The binder covered a patch of alkylmercury lyase from Spirochaeta thermophila made mostly of loops, with a few helix and strand residues alongside. None of these binders was made or assayed; all structures and outcomes were computed.

Target sequence: MTIHFLYFEGCPHSRETREHLEEALQQLGLDPHMVKDVRIENQEQAETWRFPGSPTILVDATDLATGEVPTTVGFTCRVYHIEGKPTGVLPTRFIVERLESFLSRM

Starting minibinder, 79 residues: GNMSIAELEAKFYELLDEFAKVASPEDAEKIRKTMDKFMAAKEPQGAAFEVDTKKLSEEAENLYYEMEIVINRIDQLKQ

This is the structural model for those sequences.
């Protein structure tokens, strides 16, 4: 299992979500080397990665938040809906629950 | 859903006017500058408002994310 953390420089939500991802891995006892950071620098890279916006976490090319392969491309800060509220930052608990779902399918 | 880029742009500035009523002038100006640069850019360059959402009231934060949703949609239509 490989985790790709996609972001663009300047998106403030990405740094906090990256910290939450690290915390989630630690809680699950997973190796932090499973994460490959991917800095999106231009539109071509955004298209190559099917980057829906910053940040995006992929688990073997599947979007952690949706459970689906991304189908949109966006070079902006992504908005998630967590517990009925919009946010740009994924909470640690949400990441833990989603990763557990992926692990249970292995 | 089927709003044109021009309609989405108008919606963005309406939301920004509402945001300016309930948030600091400094934060509203950051958002305006980001949107102006985004609309003027010939190539997509990444757009972030650079506002600390933890300091916003609930009303201001909701408007902030509504604006992020609108700019995300404009960006998708430009793809």
């Amino acid at each position: 299992m490989t985790i790709h953390f996609l972001y663009f420089e300047g998106c403030p939500h990405s740094r906090e979500t990256r910290e939450h991802l690290e915390e989630a891995l630690q809680q699950l006892g997973l190796d932090p080397h499973m994460v490959k950071d991917v800095r999106i620098e231009n539109q071509e890279q955004a298209e190559t990665w099917r980057f829906p916006g910053s940040p995006t976490i992929l688990v073997d090319a599947t979007d952690l938040a949706t459970g689906e392969v991304p189908t949109t491309v966006g070079f902006t800060c992504r908005v998630y809906h967590i517990e009925g509220k919009p946010t740009g930052v994924l909470p640690t608990r949400f990441i833990v629950e989603r990763l557990e779902s992926f692990l249970s399918r292995m | 859903g089927n709003m044109s880029i021009a309609e989405l742009e108008a919606k963005f500035y309406e939301l920004l006017d509402e945001f300016a009523k309930v948030a600091s002038p400094e934060d509203a100006e950051k958002i305006r500058k980001t949107m102006d640069k985004f609309m003027a850019a010939k190539e997509p360059q990444g757009a972030a408002f650079e506002v600390d959402t933890k300091k916003l009231s609930e009303e201001a934060e909701n408007l902030y994310y509504e604006m992020e949703i609108v700019i995300n949609r404009i960006d998708q239509l430009k793809q």

The binder's third helix lay along the target loop spanning Thr72 to Val79, while a binder loop met the target's Phe8, Gln43 and Phe75. Each design was built on the best one so far, called the parent sequence.

The first design was A48V/N72S. Binder Ala48 had rested on target Phe8, and Asn72, in the binder's third helix, had hydrogen-bonded to target Thr76 and the Cys77 backbone. With these edits, engagement of the target was predicted to be impaired, and both were dropped. Val48 added contact with target Gly10, while Ser72 held only Thr76. Serine may have been too short to bridge both partners, though the valine could also have contributed.

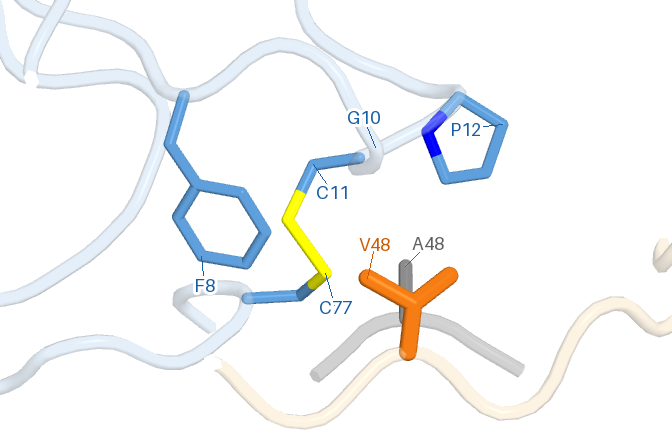
A48V beside target Phe8 and Gly10, with the old side chain gray, the new one orange and target residues blue. Each close-up shows one of several predicted models, with close polar atoms joined by dashes; only those that persist from model to model count as bonds in the text.

D75G removed a third-helix side chain that had touched target Thr76 and hydrogen-bonded to the Phe75 backbone. The computed outcome, compared with the parent sequence, was a wash, and Asp75 stayed. Gly75 only grazed target Val73. Meanwhile, binder Phe38 reached target Thr76, and binder Asn72 traded its backbone partner from target Cys77 to Pro52. The aspartate's contacts seemed replaceable.

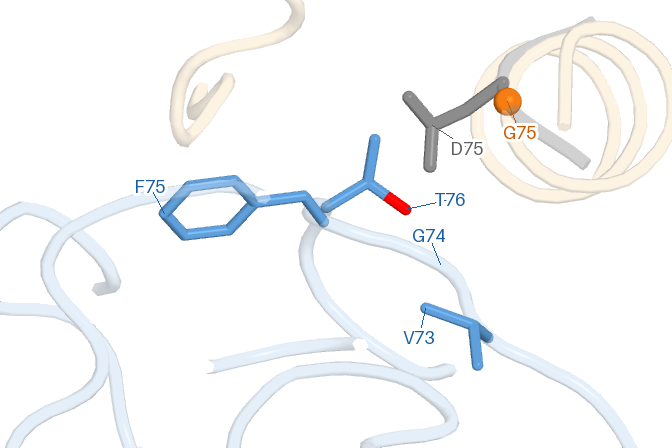
D75G beside target Val73, Phe75 and Thr76.

E68L/D75Q changed the same aspartate along with binder Glu68, which had leaned on target Val79 from the same helix. Against the parent sequence, modelled binding came out equivalent, and neither edit was kept. Leu68 touched target Cys77 as well as Val79, Gln75 kept the bond to the target's Phe75 backbone, and binder Tyr64 engaged target His13. Neither negative charge appeared essential.

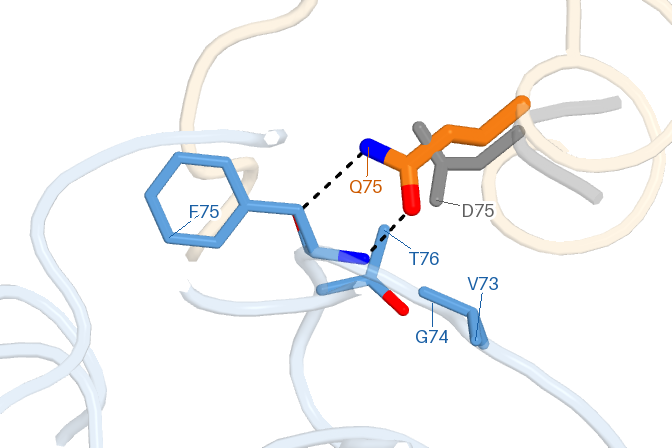
D75Q beside target Phe75 and Thr76.

N72L/Q76K replaced binder Asn72, the bridge between target Thr76 and Cys77, and binder Gln76, which had brushed target Thr72 and Val73. The binder carrying them fell far short of the parent sequence in predicted binding and was discarded. Lys76 hydrogen-bonded to target Thr72, but Leu72 merely touched target Gly74, and binder Glu68 left target Val79. A leucine side chain cannot form hydrogen bonds, a plausible cause, although the edits were not separated.

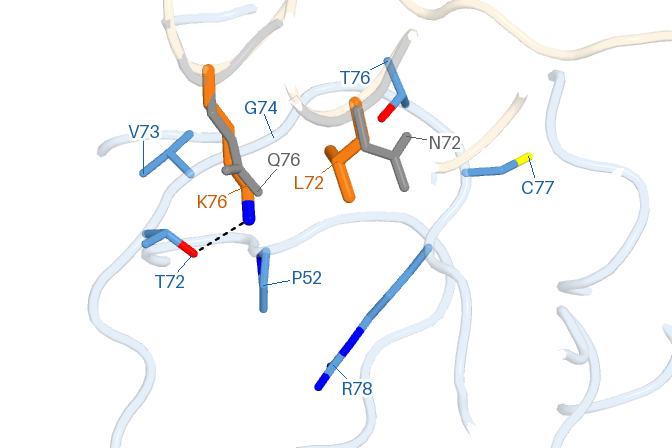
N72L/Q76K near target Thr72, Gly74, Thr76 and Cys77.

G46P/A48G/F49L altered the binder loop, where Gly46 had skimmed target Phe8 and Phe75, binder Ala48 had sat on Phe8, and binder Phe49 had no steady partner. With all three edits, engagement was expected to be preserved, and the parent sequence stood. Pro46 settled against both target rings, whereas Gly48 nearly lost Phe8 and binder Asp75 lost its bond to target Phe75. Gains and losses may have cancelled.

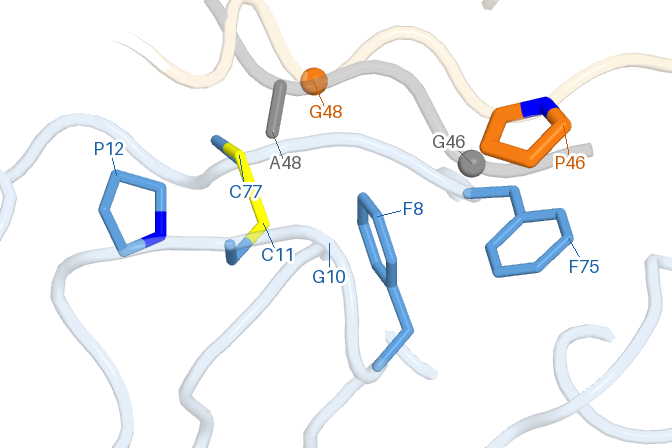
A48G and G46P near target Phe8 and Phe75.

D75K reversed the charge of the binder residue that had contacted target Phe75 and Thr76. The predicted outcome relative to the parent sequence was a loss, so the edit was dropped. Lys75 kept those contacts and others appeared elsewhere, but the binder's Pro44, Ala47 and Ala48 lost their holds on target Gln43, Phe75 and Phe8, respectively. Since glycine and glutamine had been tolerated here, the long, positive side chain may have shifted how the binder sat.

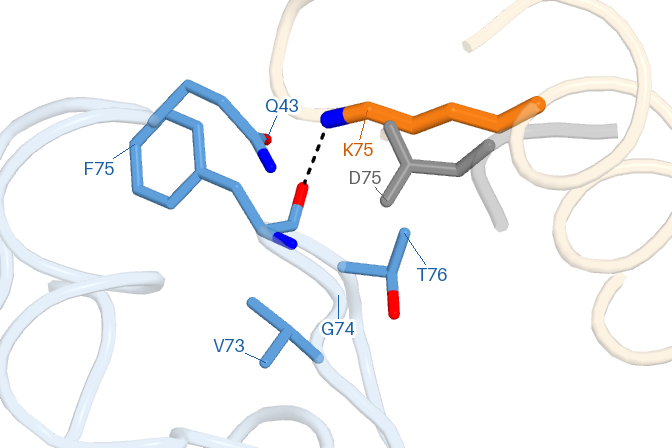
D75K near target Gln43, Phe75 and Thr76.

G46P alone replaced the loop glycine that had lightly touched target Phe8 and Phe75. Against the parent sequence, computed binding came out better, and this design became the parent sequence. Pro46 nestled against both rings, and binder Ile71 reached target Thr76. Proline offers a nonpolar surface to aromatic side chains and restricts the backbone, and either could have helped. In the earlier triple edit, A48G/F49L had apparently masked this benefit.

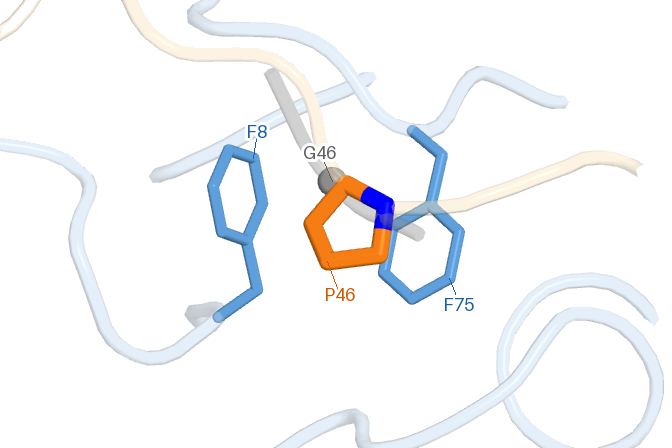
G46P beside target Phe8 and Phe75.

Y65F/E68D/D75S changed the third helix. Binder Tyr65 had lain against target Val79, Pro86, Thr87 and Gly88, hydrogen-bonding to the Gly88 backbone; binder Glu68 had touched Val79, and binder Asp75 had met target Phe75 and Thr76. This binder was predicted to underperform the parent sequence by a wide margin and was set aside. Phe65 lost target Gly88, Asp68 added target Cys77, and Ser75 lost target Thr76 while retaining the backbone bond. Small losses may have compounded, but no single edit could be blamed.

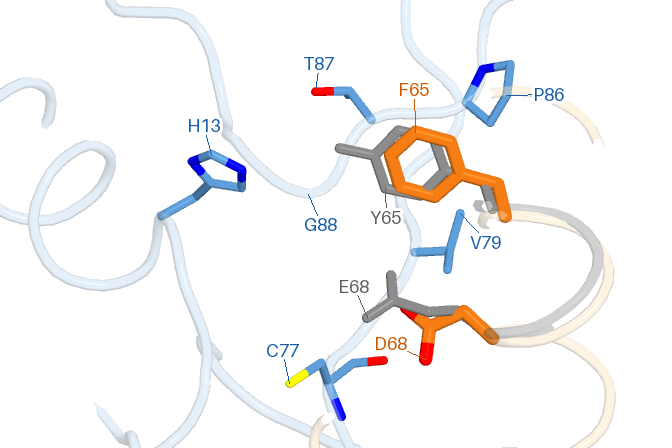
Y65F and E68D near target Cys77, Val79 and Gly88.

D17E/Y65F/I69E combined the same tyrosine edit with changes to binder Asp17, in the first helix without a steady target contact, and binder Ile69, which had rested on target Val79. Engagement was predicted to hold steady, and the edits were not adopted. Phe65 again lost target Gly88, while Glu69 kept Val79 and hydrogen-bonded to target His81. Either the tyrosine hydroxyl mattered little or the new bond compensated.

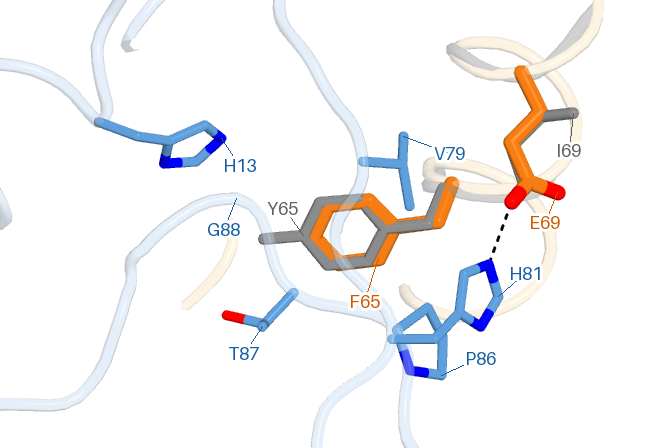
Y65F and I69E near target Val79, His81 and Gly88.

K54R/N62R/Y65Q changed binder Lys54, a loop residue salt-bridged to target Glu16, binder Asn62, which had grazed target Pro86, and binder Tyr65 on its patch around Pro86. The modelled outcome against the parent sequence was a large loss, and the design was discarded. The binder could not be placed reliably on the target, so no new contacts could be assigned. Losing the aromatic ring was a plausible but unisolated cause.

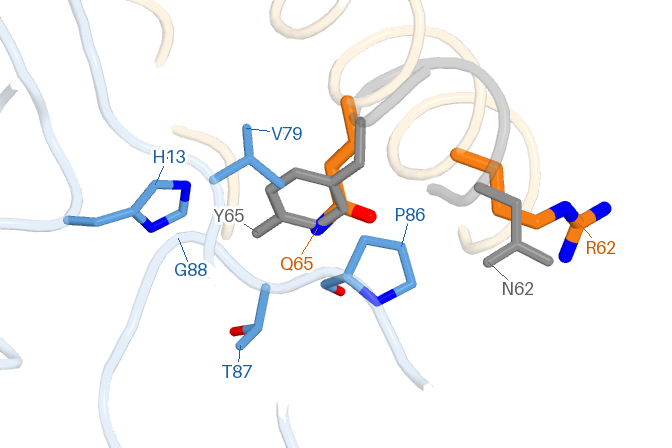
Y65Q and N62R with target Val79, Pro86 and Thr87.

P44L/I69T/Q76I replaced binder residues that had touched target Gln43, Val79 and Thr72, respectively. Predicted binding came out level with the parent sequence, which was retained. Leu44 reached target Phe75 and bonded to Gln43 through its own backbone, and Ile76 stayed on target Thr72. However, Thr69 scarcely reached target Val79, and binder Gln79 lost its bond to Gln43, perhaps offsetting the gains.

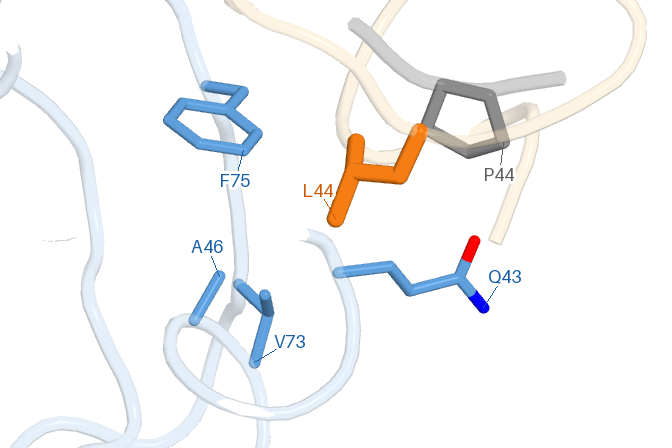
P44L beside target Gln43 and Phe75.

E68Q neutralized the binder glutamate lying on target Val79. The binder carrying it matched the parent sequence in computed binding, and Glu68 stayed. Gln68 touched target Cys77 and Val79, while binder Asn72 took over from Ile71 in pressing against target Thr76. As with leucine earlier, this position seemed not to need a charge.

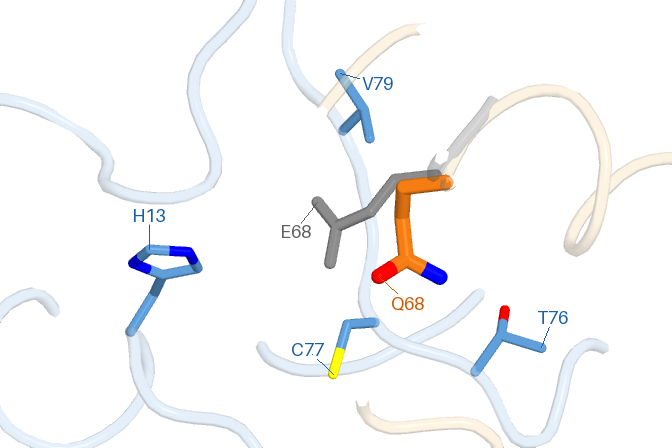
E68Q beside target Cys77 and Val79.

A48D/I71L/Q79F changed binder Ala48 on target Phe8, binder Ile71 on target Thr76, and the binder's terminal Gln79, hydrogen-bonded to target Gln43. With these edits, engagement was expected to be severely impaired, and none was carried forward. Asp48 left Phe8 and only skimmed target Gly10 and Pro12, Leu71 kept Thr76, and Phe79 found no steady partner. A carboxylate probably suited the aromatic surface poorly, and the lost hydrogen bond may have added to the cost.

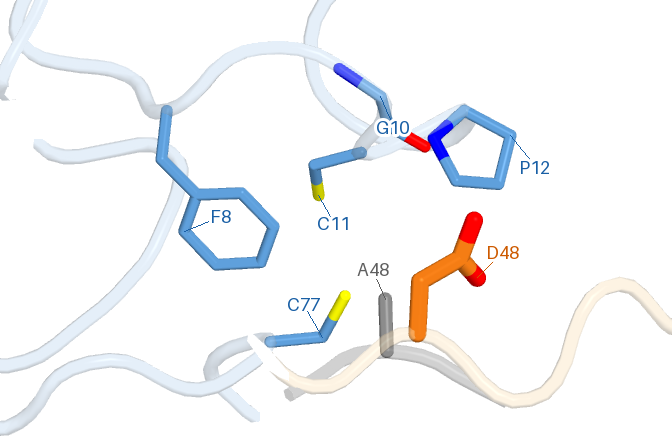
A48D near target Phe8, Gly10 and Pro12.

I71L/R73E changed the third-helix isoleucine touching target Thr76 and binder Arg73, which had no steady target contact. The predicted outcome, compared with the parent sequence, was a gain, and both edits were carried forward. Leu71 stayed on Thr76, Glu73 remained out of contact, and binder Gln76 gained a hydrogen bond to the target's Val73 backbone. The edited residues' own contacts did not explain the gain; a subtle repositioning of the helix was one possibility.

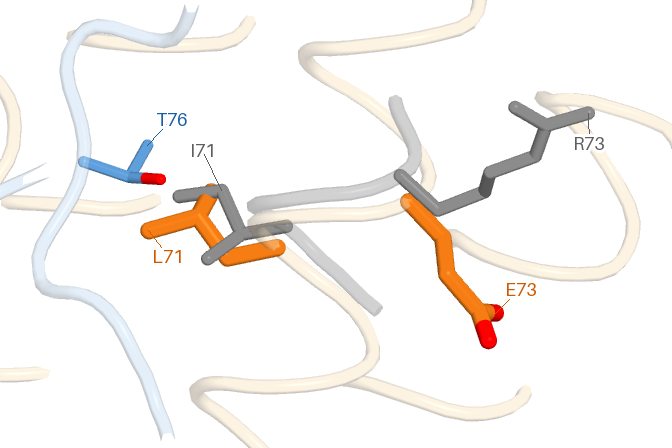
I71L/R73E with target Thr76.

A47R/A48I/L71E replaced binder Ala47, which had shared a backbone hydrogen bond with target Phe75, and binder Ala48 and Leu71, which had touched target Phe8 and Thr76, respectively. Against the parent sequence, modelled binding came out far worse, and the edits were dropped. Arg47 lost the backbone bond, Ile48 touched target Phe8 and Gly10, and Glu71 lost Thr76. Binder Asp75 also lost its bond to Phe75. Bulkier side chains may have pushed the loop out of place, though the new charge at position 71 could also have mattered.

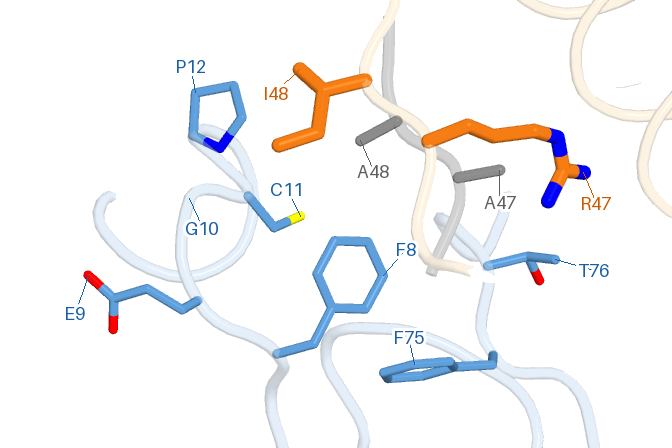
A48I and A47R near target Phe8, Gly10 and Phe75.

F49L/I69L/I74L changed binder Ile69, on target Val79, and binder Phe49 and Ile74, neither in steady contact. This binder was predicted to outperform the parent sequence, and all three edits were kept. Leu49 brushed target Pro12, Leu69 stayed on Val79, and Leu74 remained off the interface. Binder Tyr64 gained a hydrogen bond to target His13, and binder Glu68 reached target Cys77. Leucine favors helices more than isoleucine does, which may have helped seat the third helix, but no edit was isolated.

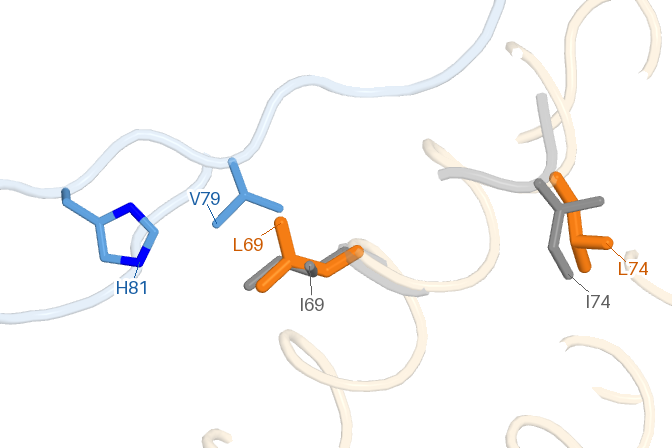
I69L and I74L with target Val79 and His81.

The best design overall carried G46P/F49L/I69L/I71L/R73E/I74L and was predicted to bind far better than the start, with a confidently modelled interface.

Final sequence: GNMSIAELEAKFYELLDEFAKVASPEDAEKIRKTMDKFMAAKEPQPAALEVDTKKLSEEAENLYYEMELVLNELDQLKQ

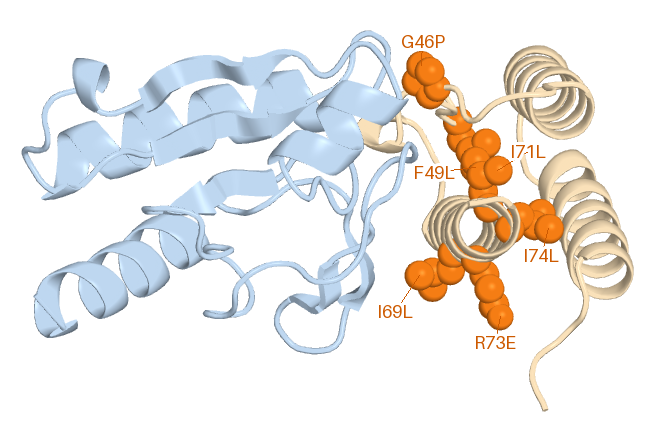
The final complex, with the target pale blue, the binder pale orange and side chains that differ from the start as orange spheres.

In the binder loop, the predictions favored compact, nonpolar residues: Pro46 against target Phe8 and Phe75, Ala47 bonded to the Phe75 backbone, and Ala48 on Phe8. Only the proline's benefit was shown by a single edit. Along the binder's third helix, they favored an aromatic ring at 65 for the target's Val79, Pro86 and Thr87, and asparagine at 72 to bridge target Thr76 and Cys77. Leucines at binder positions 49, 69, 71 and 74 and glutamate at 73 were favored as parts of combinations, while 68 and 69 accepted varied chemistry.

The predictions argued against lysine at binder position 75 and, on the less direct evidence of combined edits, against bulky or charged residues at 47 and 48, glutamate at 71, and giving up either the ring at 65 or the asparagine at 72.